Student: The target is xylose isomerase from Verrucomicrobiota.

Target sequence: MSKIPVSLQLWSLRDLTKDDFAATMAKVAEIGFAGVETAGYGNLDADGAAKAIAAAGLKVSGQHVGLGALRADLTKVAAEAHLLGTKHVICPSSPRSLFISPDACAQIGEELNEIGEKLRGYGLEFHYHNHAFELVELAGRRGFDWLLDAASPRNLLCQADVFWVHTGKKDPAQFIREQGRRIKLLHIKDDKEIGGGPVDFQAVFAAAESIGSVEWYVVEVEKYNHAPIESVRLSFEQLKKWGKA

Starting minibinder sequence: GKEEERRIEKEARKLKKKEGLSDEQFKLALKEALKAFRNSPGFKELKDIAELFLAFAKIYQEFVEAQ

This is the structural model for those sequences.
Amino acid sequence: MSKIPVSLQLWSLRDLTKDDFAATMAKVAEIGFAGVETAGYGNLDADGAAKAIAAAGLKVSGQHVGLGALRADLTKVAAEAHLLGTKHVICPSSPRSLFISPDACAQIGEELNEIGEKLRGYGLEFHYHNHAFELVELAGRRGFDWLLDAASPRNLLCQADVFWVHTGKKDPAQFIREQGRRIKLLHIKDDKEIGGGPVDFQAVFAAAESIGSVEWYVVEVEKYNHAPIESVRLSFEQLKKWGKA
Amino acid sequence: GKEEERRIEKEARKLKKKEGLSDEQFKLALKEALKAFRNSPGFKELKDIAELFLAFAKIYQEFVEAQ
Repeated sequence: MSKIPVSLQLWSLRDLTKDDFAATMAKVAEIGFAGVETAGYGNLDADGAAKAIAAAGLKVSGQHVGLGALRADLTKVAAEAHLLGTKHVICPSSPRSLFISPDACAQIGEELNEIGEKLRGYGLEFHYHNHAFELVELAGRRGFDWLLDAASPRNLLCQADVFWVHTGKKDPAQFIREQGRRIKLLHIKDDKEIGGGPVDFQAVFAAAESIGSVEWYVVEVEKYNHAPIESVRLSFEQLKKWGKA
Repeated sequence: GKEEERRIEKEARKLKKKEGLSDEQFKLALKEALKAFRNSPGFKELKDIAELFLAFAKIYQEFVEAQ
């Protein structure tokens, strides 16, 4: 049985990619990541980023694309996903202010359903990535449940972020089991370096592997005890110690 | 298959003429459109690939003009 491959969400190194995206890809590959998840292209355009990633021997696990860009030119988004060689497009957030009622959450879900249907026609899969605010309880259910229920699983998958699920006061492992095969991508995130914060990763990995659908563990480090590249390296080393990399 | 790729090439040539694409834009955009078609497990419609072809051509418009 092959391991689930590990990629890095490039937001973790956003100052480095802004300065020199290609040099950053070489460093990510040297650490040992199998791939990257894009969040913009730093100092390059889409074609330059795709070439730099490929030259480093890295795969693209997915593309984070803000809701504004999805609305503005979806065919451009789809072309860039194909150029990068990924089938996964992820909406990373929506306006926090809309998580005030079941109907507002469902309206977000309906829009995402329509976007996902169009992306599916381009041979792509579409996901929503959660933060903690989506887990607010509205009429006895999570705002995120109202959002996801308004969309067909064929059109909208879930990229669960285990740190934000924990921060939203929900059990990440239980959340993964509840979503089941609607999850193909996980953000492996902690408070700072992986393993140094509150997330119970052994439970997370057990749940992730039990549902059978996870294609990528996507590391994100957003706060640091060290220089960002060192914090990313230490996080990868921790995954190696756990036998996940 | 091959028949659908020929249809994609024919449509791309029509769009090249209609949109006034350079030979280089056409070659790069067609290469990516065919690659996307070959790698897409869910491809259903020629029009969707034609839309991607034009999106690729737009990406390469700036690259070609900078040379």

Tutor: Every structure and effect discussed here comes from computational prediction, not from measurement.

Student: Does Phe63Lys in the binder leave binding intact?

Tutor: Yes, and predicted binding improves greatly. On the binder's third helix, Phe63 has no stable partner, whereas lysine forms a salt bridge with target Asp47. Binder Ala55 also comes to rest against target Thr75. Pairing opposite charges probably drives the gain, and this variant becomes the incumbent, the design on which further changes are made.

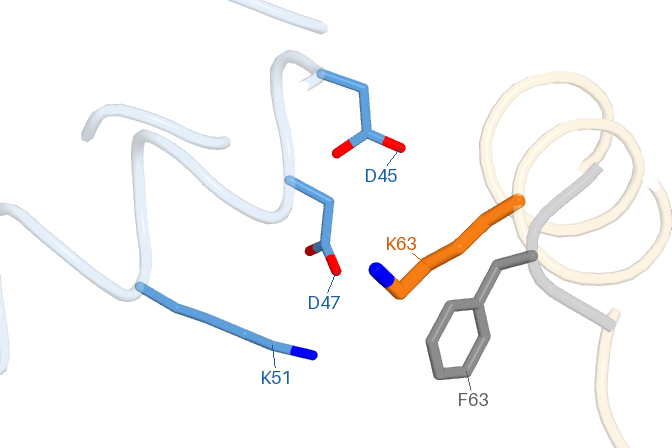
Phe63Lys beside target Asp45, Asp47 and Lys51, with the old side chain gray, the new one orange and target residues blue. Throughout, dashed lines are the polar contacts of just the one model drawn; the discussion ignores those that don't recur across predictions.

Student: Does the binder bind better with Lys58Arg?

Tutor: No, the prediction is about the same. Lys58, on helix 3, makes no lasting contact, while arginine forms a salt bridge with target Asp73. A new ion pair evidently need not bring a gain, so the incumbent stays.

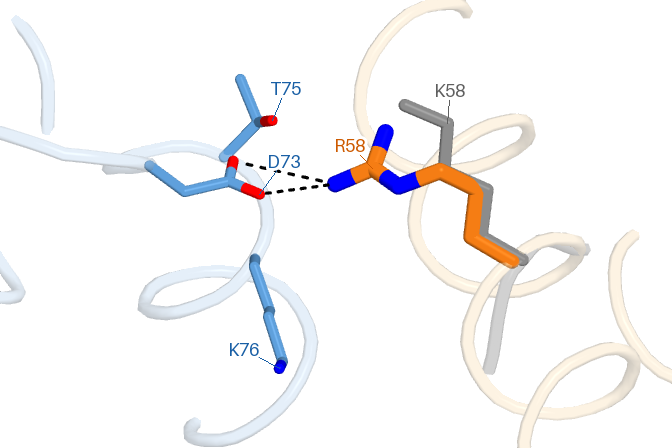
Lys58Arg with target Asp73, Thr75 and Lys76.

Student: Which binds more strongly, Glu51Phe or the incumbent?

Tutor: The incumbent, by a wide predicted margin. Glu51, on binder helix 3, hydrogen-bonds to target Tyr122. Phenylalanine cannot make that bond and only grazes target Thr75 and Tyr122, which seems a poor exchange.

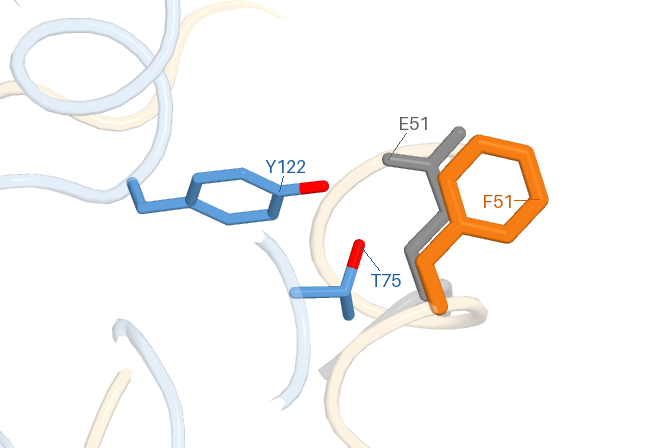
Glu51Phe with target Thr75 and Tyr122.

Student: Does Ala66Lys hurt or help?

Tutor: Neither, in the model. This position lies near the end of binder helix 3, where neither alanine nor lysine steadily engages the target. The added charge finds no partner and is not kept.

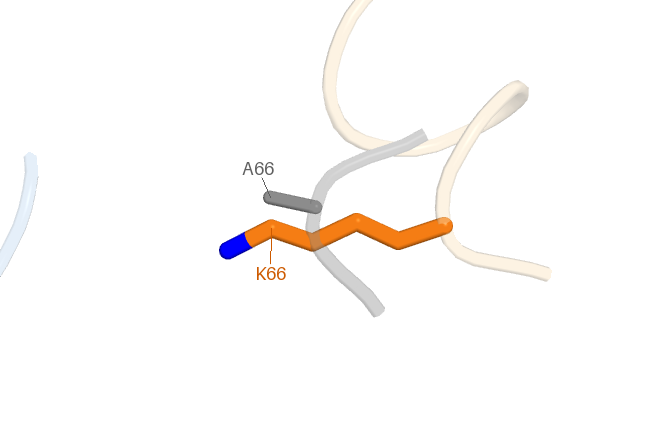
Ala66Lys, with no target residue near enough to draw.

Student: Is binding preserved with Glu51Leu?

Tutor: No, it is predicted to suffer badly. Leucine gives up the hydrogen bond to target Tyr122 and merely brushes that residue and Thr75. Binder Asp48 also loses touch with target Gly121. Since both an aromatic and an aliphatic replacement fail, the missing polar interaction is the likely cause. Glu51 stays.

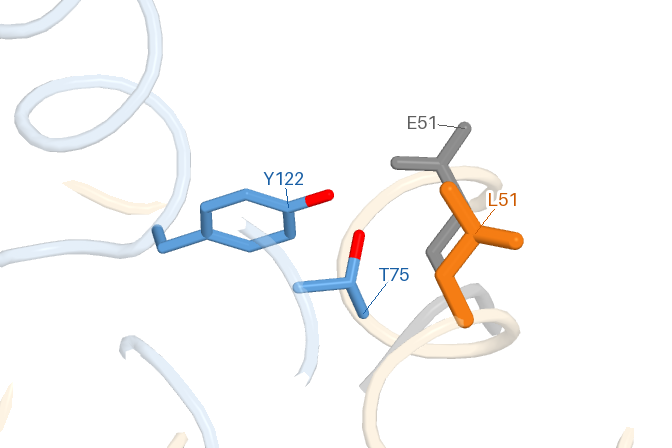
Glu51Leu with target Thr75 and Tyr122.

Student: Is binding any better with Asp48Pro?

Tutor: No, it is computed to be much the same. Proline, early in binder helix 3, lies against target Gly121 and Tyr122 just as aspartate does, so this contact apparently needs no charge. Binder Lys44 is no longer close to the similarly charged target Arg120, but no benefit shows, and the incumbent stands.

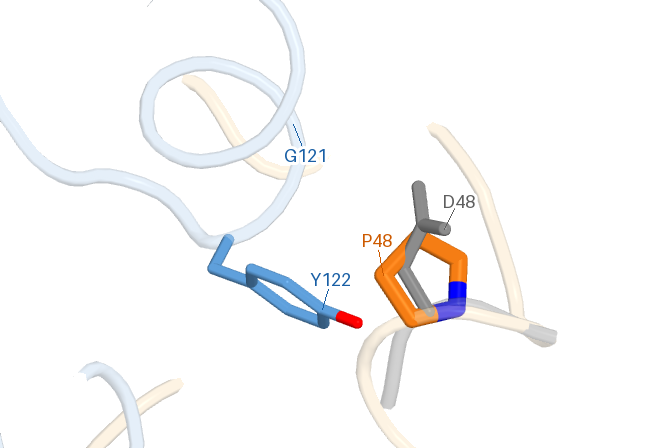
Asp48Pro with target Gly121 and Tyr122.

Student: How does Phe43Leu rank against the incumbent?

Tutor: The variant is predicted to bind far more strongly. In a binder loop, Phe43 touches target His82 and Tyr122. Leucine keeps only Tyr122, while binder Leu52 now reaches His82, so the smaller side chain may let its neighbor settle in. Binder Lys44 also parts from target Arg120, though that brought no gain in the previous round. Leu43 joins Lys63 in the incumbent.

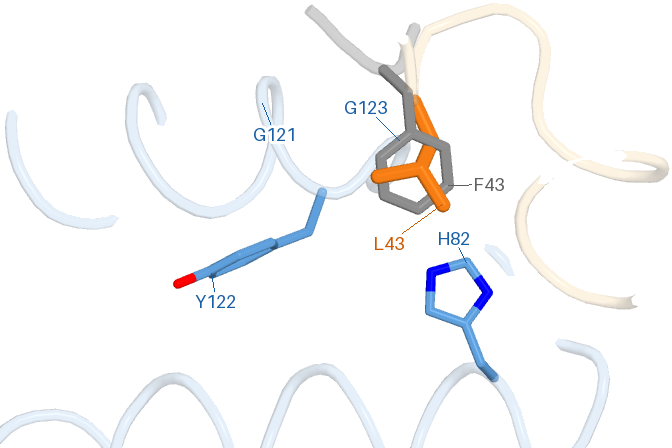
Phe43Leu with target His82, Gly121, Tyr122 and Gly123.

Student: Does Leu52Phe help binding or hurt it?

Tutor: It hurts predicted binding severely. From binder helix 3, Leu52 nestles among target Ala78, Ala79, His82 and Tyr122. Phenylalanine retains the others but loses Tyr122, and binder Asp48 separates from target Gly121. The larger, flat ring probably fits this spot poorly, so leucine remains.

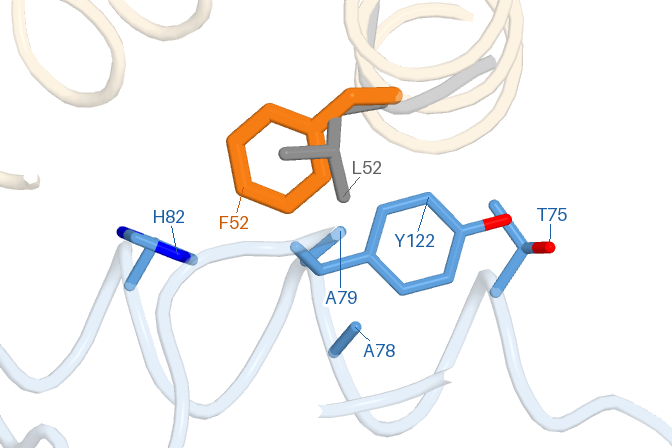
Leu52Phe with target Thr75, Ala78, Ala79, His82 and Tyr122.

Student: On the current incumbent, does Lys58Arg leave binding intact?

Tutor: Yes, modelled binding is essentially untouched. Here lysine and arginine both just skim target Asp73, and the earlier salt bridge does not appear. That suggests a marginal contact, and the binder keeps Lys58.

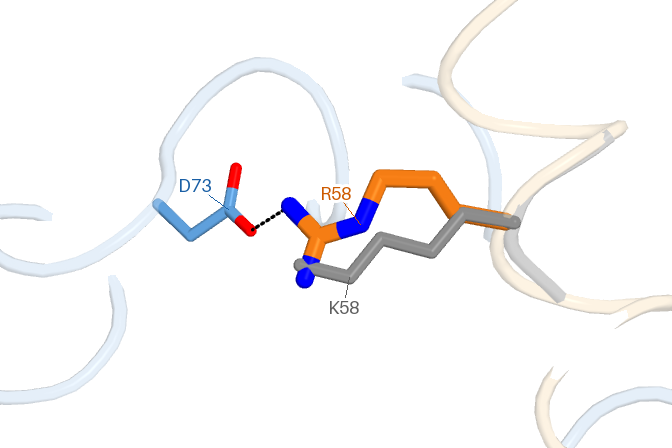
Lys58Arg with target Asp73.

Student: Does this incumbent bind better with Asp48Pro?

Tutor: No, the prediction is again about level. Either side chain rests on target Gly121 and Tyr122. Proline often disrupts helices but can be tolerated near their start, which may apply here. The binder retains Asp48.

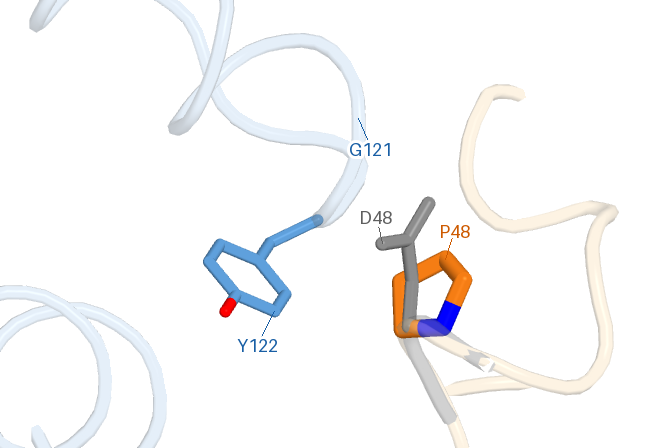
Asp48Pro beside target Gly121 and Tyr122.

Student: Between Phe56Trp and the incumbent, which is stronger?

Tutor: Neither; they look equivalent in the model. On binder helix 3, both rings lie against target Ala79, His82 and Leu83. Tryptophan adds a hydrogen bond to the backbone of Ala79, but binder Leu52 loses target His82. The gain and loss may cancel, and the change is set aside.

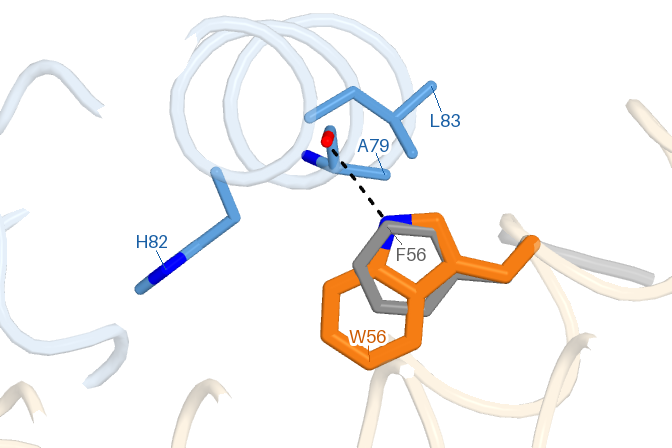
Phe56Trp with target Ala79, His82 and Leu83.

Student: Is Leu43His a help or a hindrance?

Tutor: A large hindrance, by prediction. The loop leucine leans on target Tyr122, whereas histidine finds no steady contact, and binder Leu52 loses target Ala79. A more polar ring seems unable to replace leucine's nonpolar packing, so Leu43 stays.

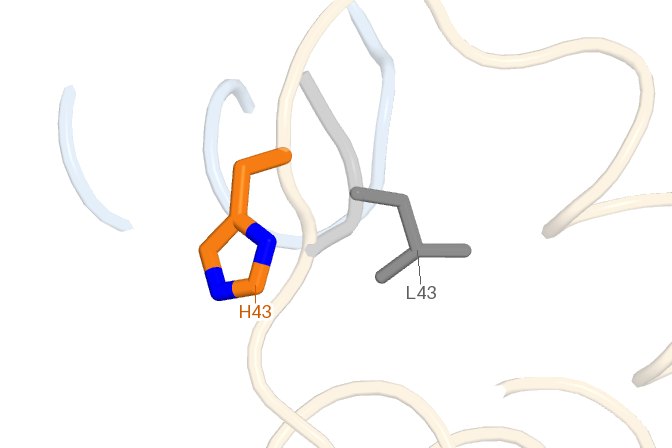
Leu43His, with the old binder laid onto the new pose and no target residue near enough to draw.

Student: Does binding hold up with Ala36Tyr?

Tutor: No, it is expected to weaken sharply. Ala36, on binder helix 2, sits against target His82. Tyrosine keeps that contact, reaches target Tyr122 and hydrogen-bonds to its backbone, while binder Asp48 loses target Gly121. The contacts alone do not explain so large a drop, though the bulk may disturb the surrounding fit. Alanine is retained.

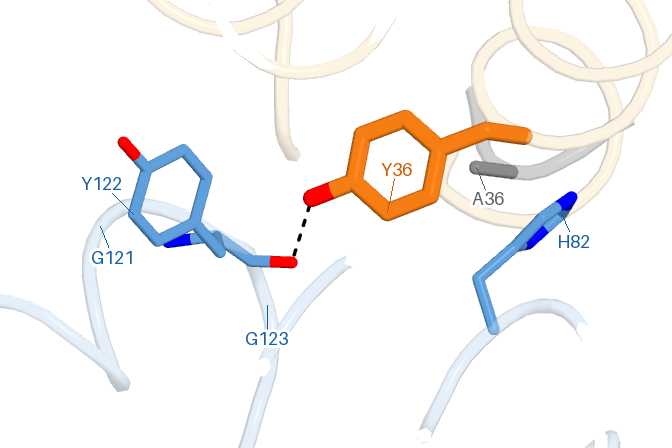
Ala36Tyr with target His82, Gly121, Tyr122 and Gly123.

Student: Does the binder do better with Leu28Trp?

Tutor: Yes, predicted binding is better. Leu28, on binder helix 2, has no consistent contact, but tryptophan reaches target Leu83. Binder Glu62 also gains a salt bridge with target Lys76. Covering a nonpolar side chain with the broad indole ring plausibly helps, as may the ion pair. Trp28 enters the incumbent.

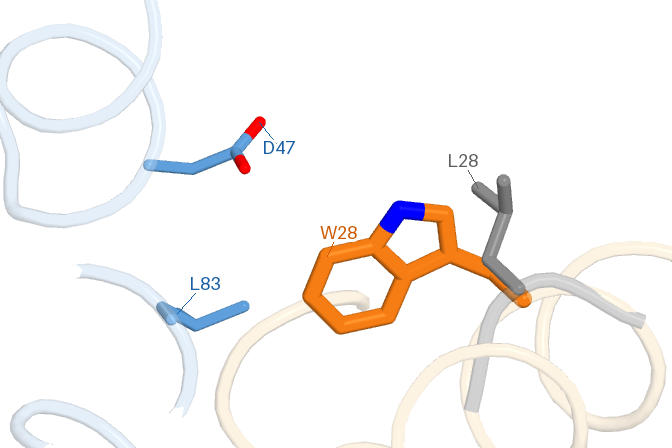
Leu28Trp with target Asp47 and Leu83.

Student: Where does Leu43Phe rank against this incumbent?

Tutor: The incumbent is predicted to bind more strongly, and it stays. Restoring phenylalanine adds target His82 to the loop's contact with Tyr122, but binder Leu52 loses His82. This mirrors the earlier round and suggests that leucine suits the shared space better, although Phe56Trp loses the same Leu52 contact at no net cost.

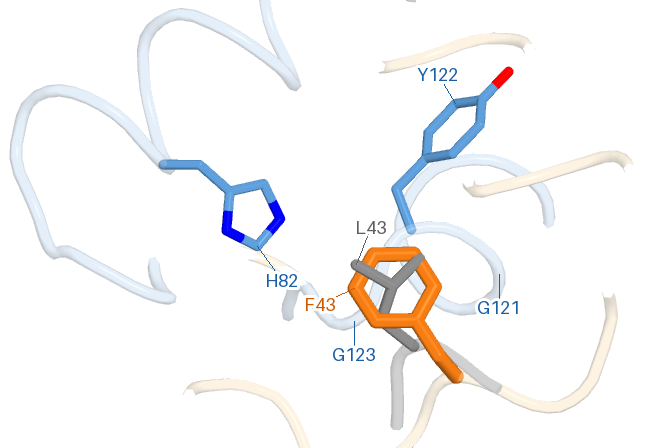
Leu43Phe with target His82, Gly121, Tyr122 and Gly123.

Student: Would Glu32Lys hurt or help?

Tutor: Neither, according to the prediction. On binder helix 2, glutamate and lysine both lie against target Leu83. The contact probably uses the hydrocarbon part of either side chain, making the charge unimportant. Glu32 remains.

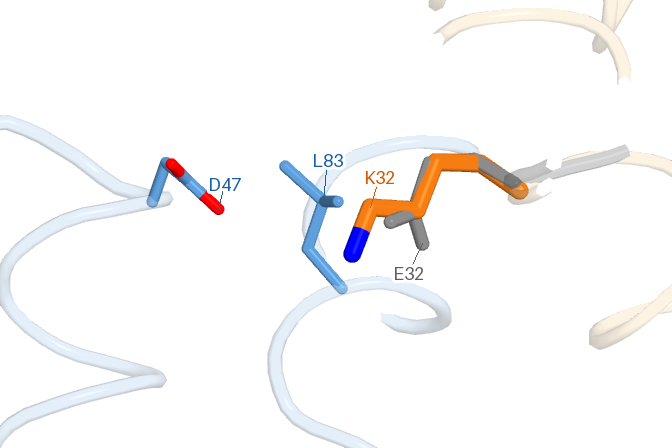
Glu32Lys with target Asp47 and Leu83.

Student: Does Phe56Met leave binding intact?

Tutor: Yes, computed binding is essentially unchanged. Binder Phe56 touches target Ala79 and Leu83 in this incumbent, and methionine keeps only Ala79. The position seems to accept various sizable hydrophobic side chains, and the incumbent holds.

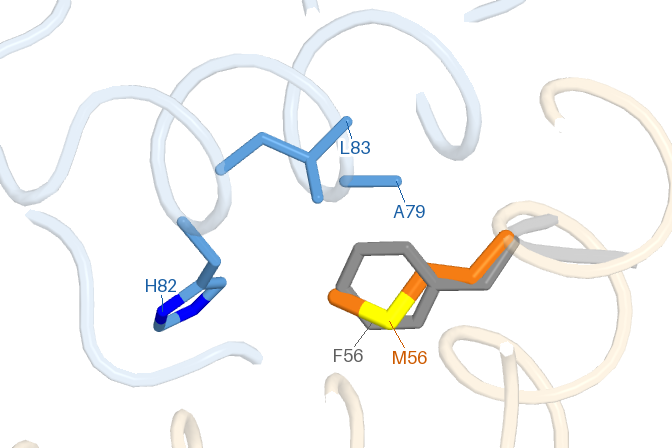
Phe56Met with target Ala79, His82 and Leu83.

Student: Which design comes out best overall?

Tutor: The one carrying Leu28Trp/Phe43Leu/Phe63Lys. It is predicted to bind far better than the starting design, and its interface is modelled with confidence.

Its sequence: GKEEERRIEKEARKLKKKEGLSDEQFKWALKEALKAFRNSPGLKELKDIAELFLAFAKIYQEKVEAQ

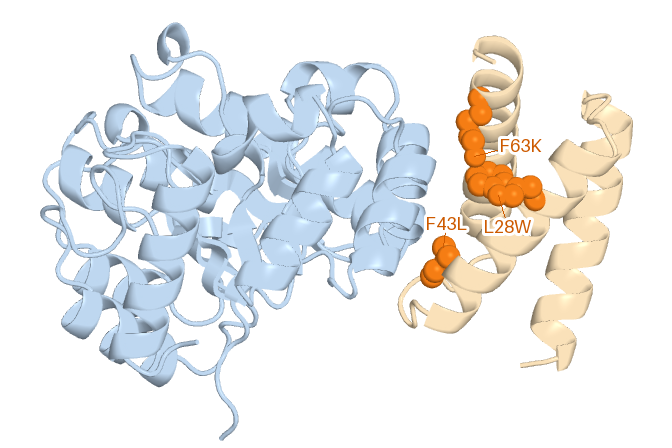
The whole final complex, with the target pale blue, the binder pale orange and the Leu28Trp/Phe43Leu/Phe63Lys side chains as orange spheres.

Student: What does this target want from a binder?

Tutor: The predictions favor closely fitted nonpolar packing over target Ala78, Ala79, His82, Leu83 and Tyr122. On the binder, that means leucine at 43 and 52, a small alanine at 36, a sizable hydrophobic residue at 56, and tryptophan at 28 to reach target Leu83. Binder Ala55 extends the surface to target Thr75, and binder Ile59 to target Lys76 and Leu83.

They also favor specific polar partners. Binder Glu51 hydrogen-bonds to target Tyr122, and binder Lys63 pairs with target Asp47 despite the nearby positive charge of target Lys51. Binder Glu62 pairs with target Lys76, though no variant isolates its contribution. Binder positions 32, 48, 58 and 66 tolerate the changes tried, without gaining from them.

The predictions argue against hydrophobic replacements for binder Glu51, tyrosine at 36, phenylalanine at 43 or 52, and histidine at 43. Around target His82 and Tyr122, a side chain that fits with its neighbors appears to matter more than one that adds contacts of its own.